# A minibinder against a Cupriavidus Mor transcription activator family protein

The starting design is an 89-residue helical minibinder that sits against a mostly helical surface of its target, a Mor transcription activator family protein from Cupriavidus. Nothing here has been made or assayed; structures and binding outcomes alike are computed.

Target sequence: MTEWNRLMSTVLRNIDIHRIVVMEGQALAVAAAKYDISRNRAMQIVCRLAGTRTLTEAREKQKGGTK

Starting design: MSELEKIIARAEELDPEFGRLLREAAKQLGGDNPNFEPIAKAVLKYIEKKHGIPVEKHSEEEIERISEANKPFLDDDDLKTFRSLLRQN

Computed backbone of the complex, before any changes:
């Protein structure tokens, strides 16, 4: 087993966490439970992937802003 | 058939479990999300090397490009490991 498998699993996990929280709009706790990580870690992952400082900004970015 | 679809299909042929993970990730990202193709190519080269297929080493230019594409997906410590693995590939 190689570090390649670990890193690729991490990339895929982080993408799925972002999808669950930002695209589906589910709670951080749902993504955190799926991957056995803390809610704070899940929030950090989402914000880094979205390129935002906060979860609220990440969710607003996905929705395309205010009407 | 897109280049990304060809890459994923080949990965699935060689390593069905890992190929399925790549396919799921690509589906979630869509065409307007961060560039996933360089990451998928790097994974495919790893899979090919694992199965004894000859692969070219990554150039330093290629390593930097792939690392930049991965910044949203990995923290800085994991990016260091990723670059090291790309150099070993």
């Amino acid at each position: 087993m190689t570090e390649w498998n670990r890193l690729m699993s991490t990339v895929l996990r982080n993408i799925d966490i972002h999808r669950i929280v930002v695209m589906e709009g589910q709670a951080l706790a749902v993504a955190a439970a799926k991957y056995d990580i803390s809610r704070n870690r899940a929030m950090q992952i989402v914000c880094r992937l979205a390129g935002t400082r906060t979860l609220t900004e990440a969710r607003e970015k996905q929705k395309g802003g205010t009407k | 058939m897109s280049e990304l679809e060809k890459i994923i299909a080949r990965a699935e042929e060689l390593d069905p479990e890992f190929g399925r993970l790549l396919r799921e990730a690509a589906k979630q990202l869509g065409g307007d999300n961060p560039n996933f193709e360089p990451i998928a190519k790097a994974v495919l080269k790893y899979i090919e090397k694992k199965h004894g297929i000859p692969v070219e080493k990554h150039s330093e230019e290629e390593i930097e490009r792939i690392s930049e594409a991965n910044k949203p997906f990995l923290d800085d410590d994991d990016l260091k490991t990723f670059r090291s693995l790309l150099r070993q590939n």

Binder helices 2, 3 and 5, together with F73 and L74, cover a nonpolar stripe formed by target W4, L7, M8, V11, L12 and I15. Alongside it, binder D75, D76 and D78 form salt bridges with target R41, R48 and R6, respectively. Each variant is built on and compared with the parent, meaning the best design so far. All swaps are in the binder.

## Around target N5 and M8

With I39L, the binder is predicted to bind the target better. I39, in helix 3, only grazes target M8, whereas leucine packs against both M8 and V11. Moving the branch farther from the backbone probably helps the side chain reach the stripe. This variant becomes the parent.

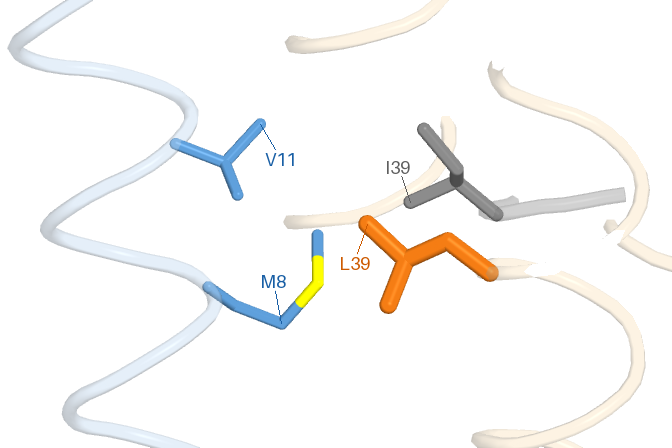
I39L beside target M8 and V11, with the old side chain gray, the new one orange and target residues blue. Only one of the repeated predictions is pictured each time, with dashes for its possible hydrogen bonds; the description keeps to bonds found in a majority of the models.

Relative to the parent, E17H seems to leave predicted complex formation about the same. E17, in helix 2, has no lasting target contact, while histidine hydrogen-bonds to target N5. The new bond may do little more than replace one to water. The parent keeps E17.

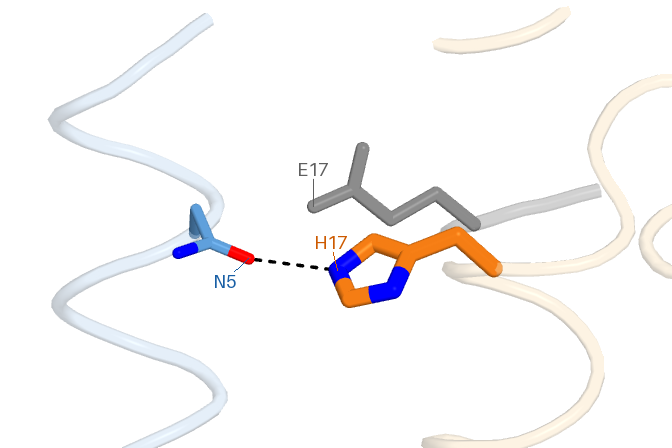
E17H beside target N5.

## The acidic loop and helix 5

The D75S variant falls far short of the parent in modelled binding. D75 reaches from the loop before helix 5 to pair with target R41, and with serine there the complex has no reliable pose. A shorter, uncharged side chain cannot make that salt bridge, which suggests the pairing helps anchor the binder. D75 stays.

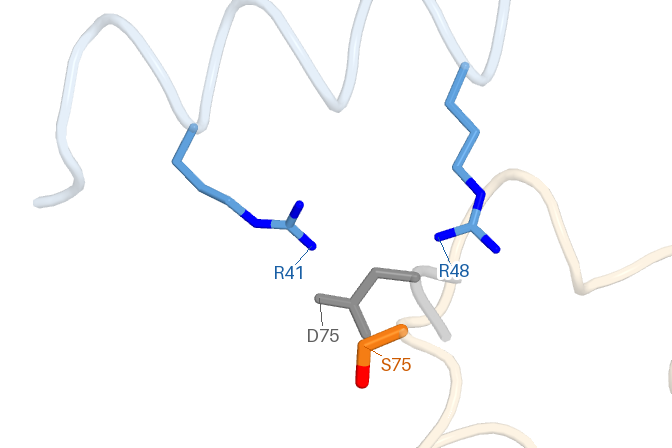
D75S with target R41 and R48.

Predicted affinity for the L79Y variant drops sharply. L79, in helix 5, only brushes target R48, so its contacts do not explain why the variant cannot be placed with confidence. Tyrosine may crowd the binder's own packing. The swap is dropped.

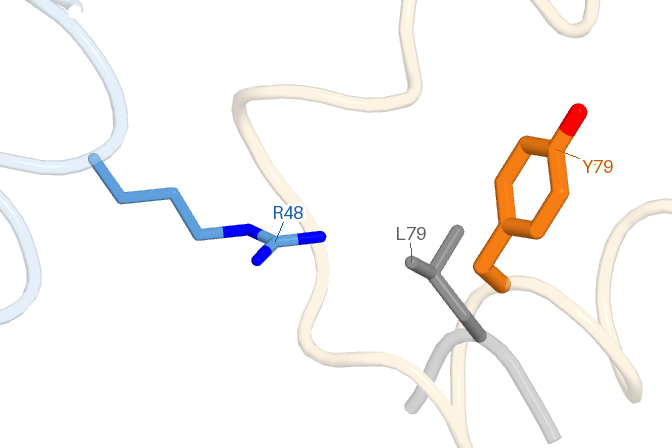
L79Y near target R48.

If F82Y is made, the binder is expected to bind far worse. F82, in helix 5, lies against target W4 and L7, and the variant finds no dependable binding mode. Tyrosine adds only a hydroxyl, so this nonpolar site may lack the room or a hydrogen-bond partner for it. The parent is unchanged.

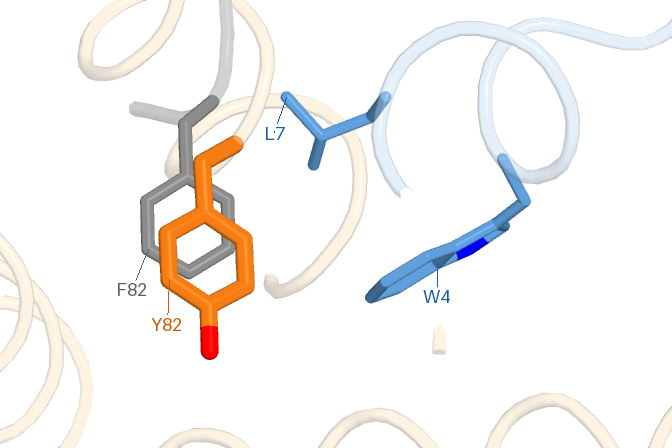
F82Y with target W4 and L7.

## The nonpolar stripe and its basic flank

Compared with the parent, F18L/A25I is predicted to favor complex formation. Both positions lie in helix 2. L18 keeps the contacts that F18 makes in the parent, with target W4, N5 and M8. A25 touches only target L12, while I25 also reaches M8 and V11. Elsewhere, binder L85 loses contact with target L7. Fuller coverage of the stripe plausibly accounts for the gain, though neither swap is tested alone. Both are carried forward.

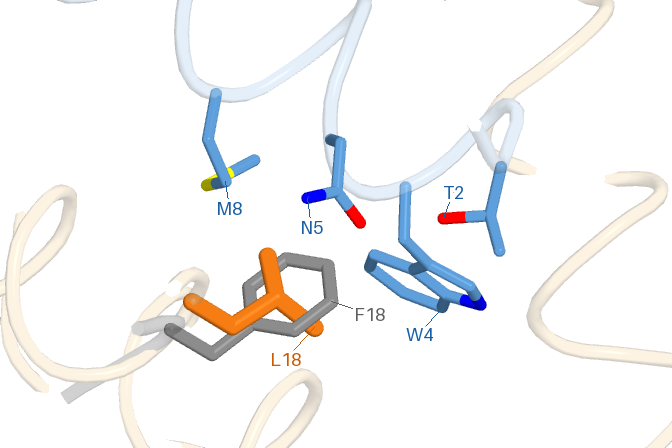
F18L with target T2, W4, N5 and M8.

The binder carrying D76W/F82S greatly underperforms the parent in computed binding. In the parent's helix 5, D76 pairs with target R48 and F82 covers target W4 and L7. The variant gives up both a charge and a large nonpolar surface, and no convincing complex emerges. Either loss could be responsible, and neither swap is kept.

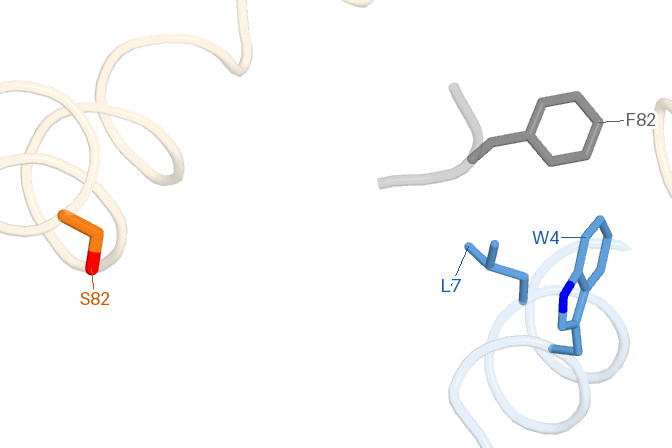
F82S with target W4 and L7, the variant laid onto the parent's pose.

Predicted affinity for P72E/L86Y falls steeply. P72, in helix 4, rests on target L49, whereas glutamate only skims target R41, Q44 and R48. L86, in helix 5, packs against target W4, whereas tyrosine holds no steady contact.

The pose also shifts. Binder F73 leaves target I15, and binder L74 loses both its packing with target T10 and its backbone hydrogen bond to target R48. An extra acid near the arginines apparently cannot make up for this disruption, and the parent stands.

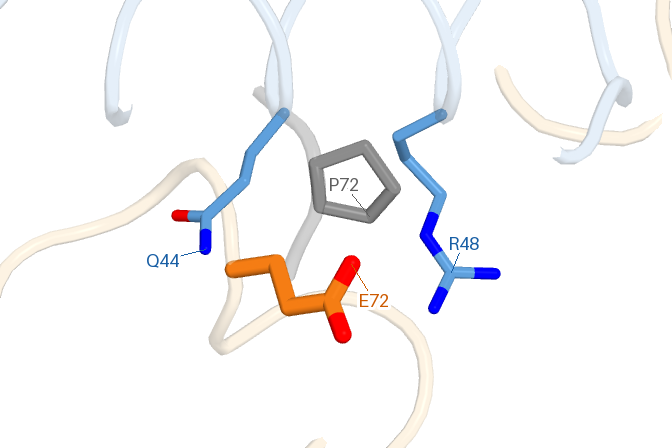
P72E with target Q44 and R48, the parent laid onto the new pose.

With L39K/D76E, the binder is predicted to bind much more weakly. In the parent, L39 touches target M8 and D76 bridges to target R48; the variant has no trustworthy pose. Lysine may bring a charge into the nonpolar stripe, and the longer glutamate may misalign the salt bridge. The two effects cannot be separated, and both swaps are discarded.

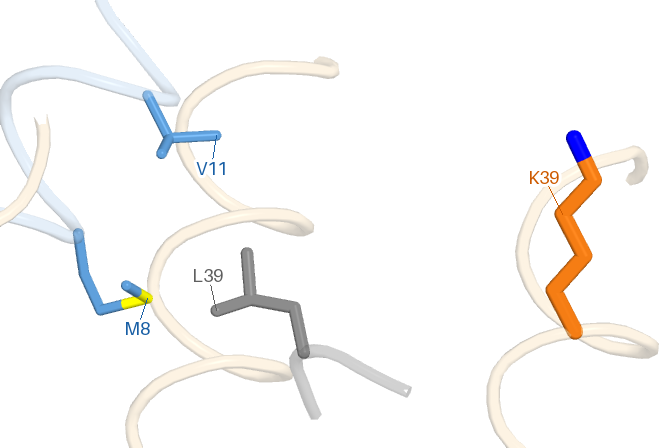
L39K with target M8 and V11, the variant laid onto the parent's pose.

Relative to the parent, D78L seems to disfavor the modelled complex. D78, in helix 5, forms a salt bridge with target R6 and touches target L7. Leucine keeps L7 and adds target T10 but gives up the bridge, so the added packing appears to be worth less than the charge. D78 is retained.

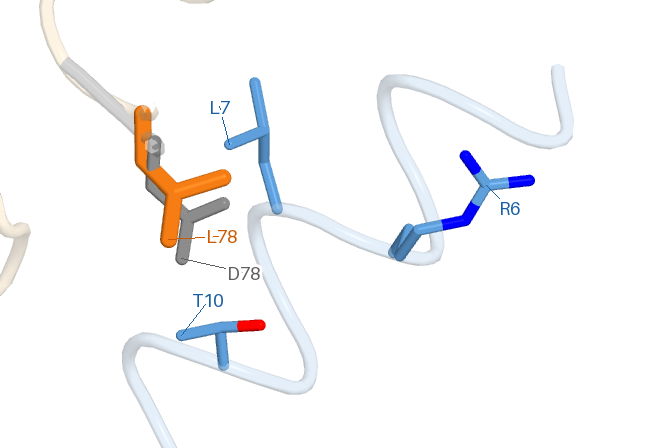
D78L with target R6, L7 and T10.

The L29S/K71I variant trails far behind the parent in predicted binding. L29, in helix 2, covers target I15, and K71, in helix 4, hydrogen-bonds to target R48 through its backbone. The variant's placement is uncertain. Serine probably uncovers I15, while the β-branched isoleucine could disturb the backbone that meets R48. Neither swap is carried on.

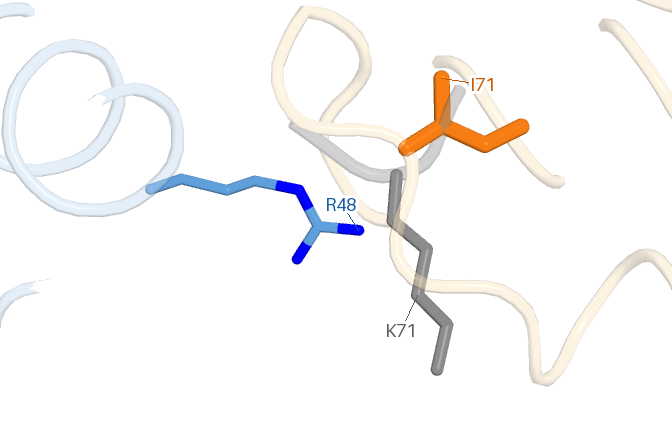
K71I beside target R48.

## The binder's C-terminal end and target W4

Computed affinity for L85M/L86P goes down by a wide margin. Both leucines, in helix 5, lie against target W4, and L85 also meets target E3. No well-defined complex is obtained for the variant. Proline lacks the amide hydrogen that a helix uses and may unravel this turn, although methionine could contribute too. Both leucines stay.

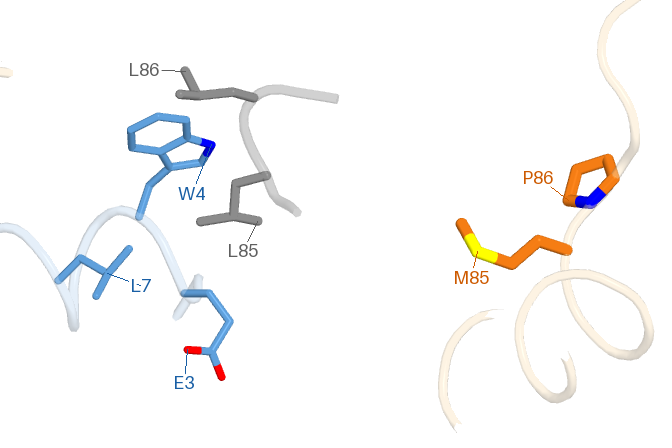
L85M/L86P with target E3, W4 and L7, the variant laid onto the parent's pose.

If N89Q is made, the binder is expected to bind about equally well. The terminal N89 has no persistent target contact, and glutamine only just reaches target W4. Such a glancing touch from the chain end probably adds little. The parent keeps N89.

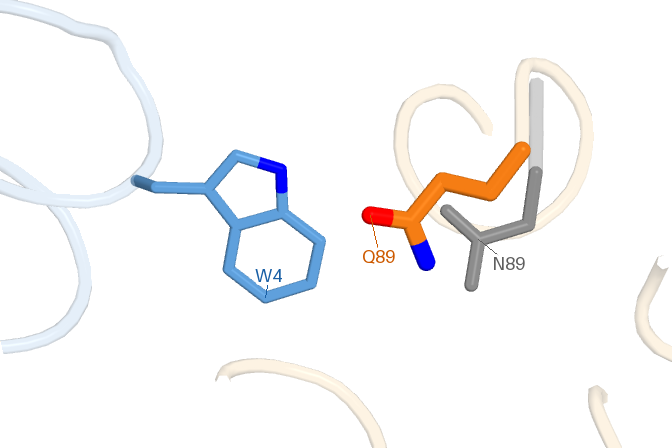
N89Q near target W4.

Against the parent, F82L/S84R is predicted to favor complex formation. In helix 5, L82 preserves the packing of F82 against target W4 and L7, so an aromatic ring seems unnecessary there. S84 has no regular partner on the target, whereas R84 forms a salt bridge with target E3. The new charge pair, a better fit of leucine, or both may supply the gain. This variant becomes the parent.

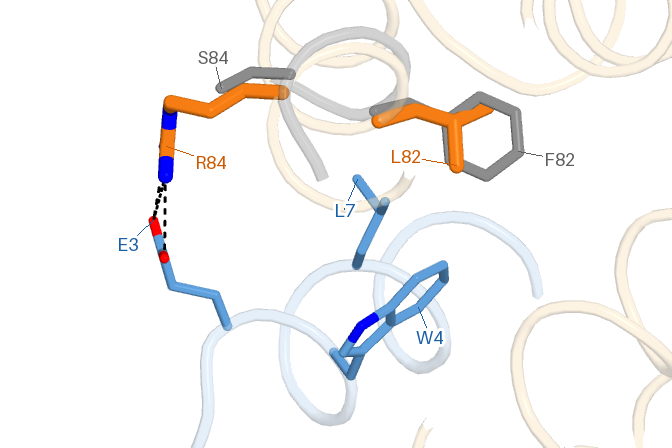
F82L/S84R with target E3, W4 and L7.

## Along the target's first helix

The binder carrying Q28E roughly matches the parent in modelled binding. Either side chain at this helix 2 position lies against target I15. Glutamate gains a salt bridge with target R19 but also sits near the like charge of target D16, and the two effects may cancel. Q28 stays.

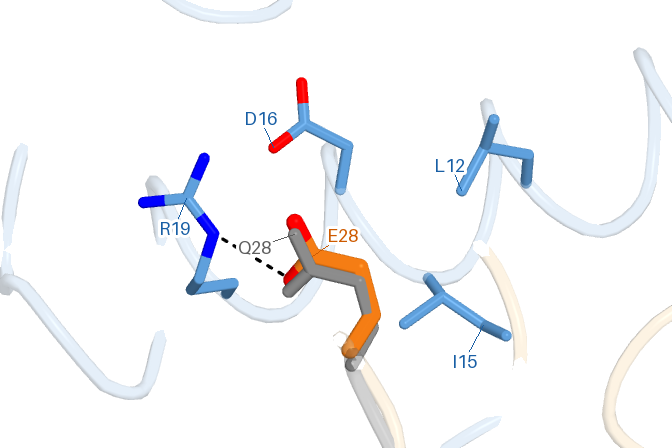
Q28E with target L12, I15, D16 and R19.

Predicted affinity for K71D/L74K is far lower. In the parent, both positions hydrogen-bond to target R48 through the backbone, and the loop residue L74 also nestles among target L7, T10 and V11. The variant settles into no credible pose. Lysine is probably a poor match for that largely nonpolar patch, though the charge reversal at position 71 may also matter. Neither swap is kept.

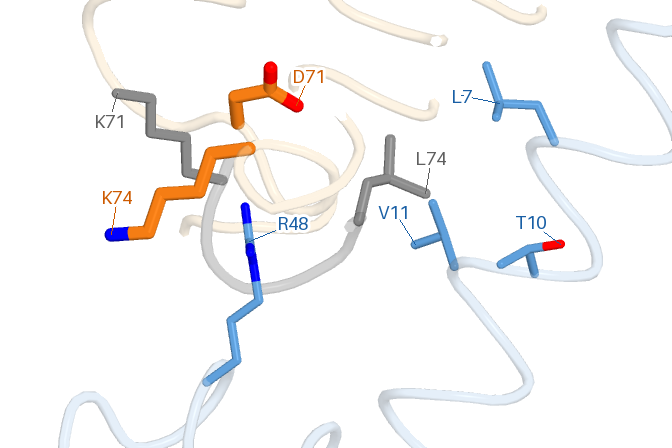
K71D/L74K with target L7, T10, V11 and R48, the variant laid onto the parent's pose.

With L21Q/L85H, the binder is predicted to bind worse. L21, in helix 2, packs against target N5 and M8. Glutamine hydrogen-bonds to target S9 and to the side chain and backbone of N5, while touching M8 and L12. In helix 5, H85 keeps the contacts of L85 with target E3 and W4.

Elsewhere, binder T81 gains contact with target E3, but binder L18 and L22 both lose target M8. The new hydrogen bonds may not repay that lost packing and the cost of stripping water from polar groups. The parent is retained.

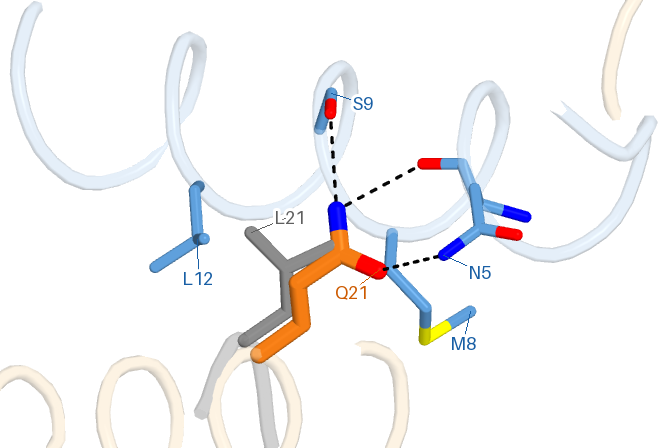
L21Q with target N5, M8, S9 and L12.

## The whole interface

The best design overall carries F18L/A25I/I39L/F82L/S84R. It is predicted to bind far better than the starting design, and its interface is modelled with confidence.

Final design: MSELEKIIARAEELDPELGRLLREIAKQLGGDNPNFEPLAKAVLKYIEKKHGIPVEKHSEEEIERISEANKPFLDDDDLKTLRRLLRQN

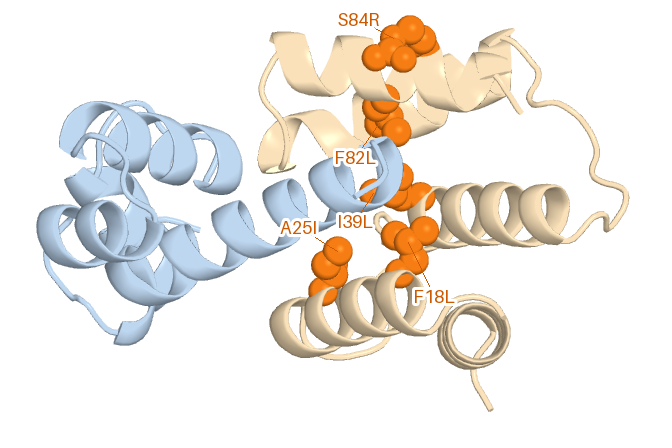
The final complex, with the target pale blue, the binder pale orange and side chains that differ from the start as orange spheres.

The predictions favor continuous nonpolar cover along the target's first helix. Binder L18, L21, I25 and L39 gather around target M8, while binder L82, L85 and L86 meet target W4. Binder L29 and F73 cover target I15, and binder L74 sits against target L7 and V11. Aliphatic side chains suit most of these sites, though many are changed only in pairs and F73 is never varied.

Around that stripe, the predictions favor complementary charges: binder D75 facing target R41, D76 facing target R48, and R84 facing target E3. Aspartate is also preferred to leucine at binder position 78, although its bridge to target R6 is absent from the final model.

The predictions argue against removing those acids, putting polar or charged groups on the stripe, placing tyrosine at binder position 79 or 82, and probably introducing proline into helix 5. Extra contacts at the rim, from binder positions 17, 28 and 89, bring no clear predicted gain.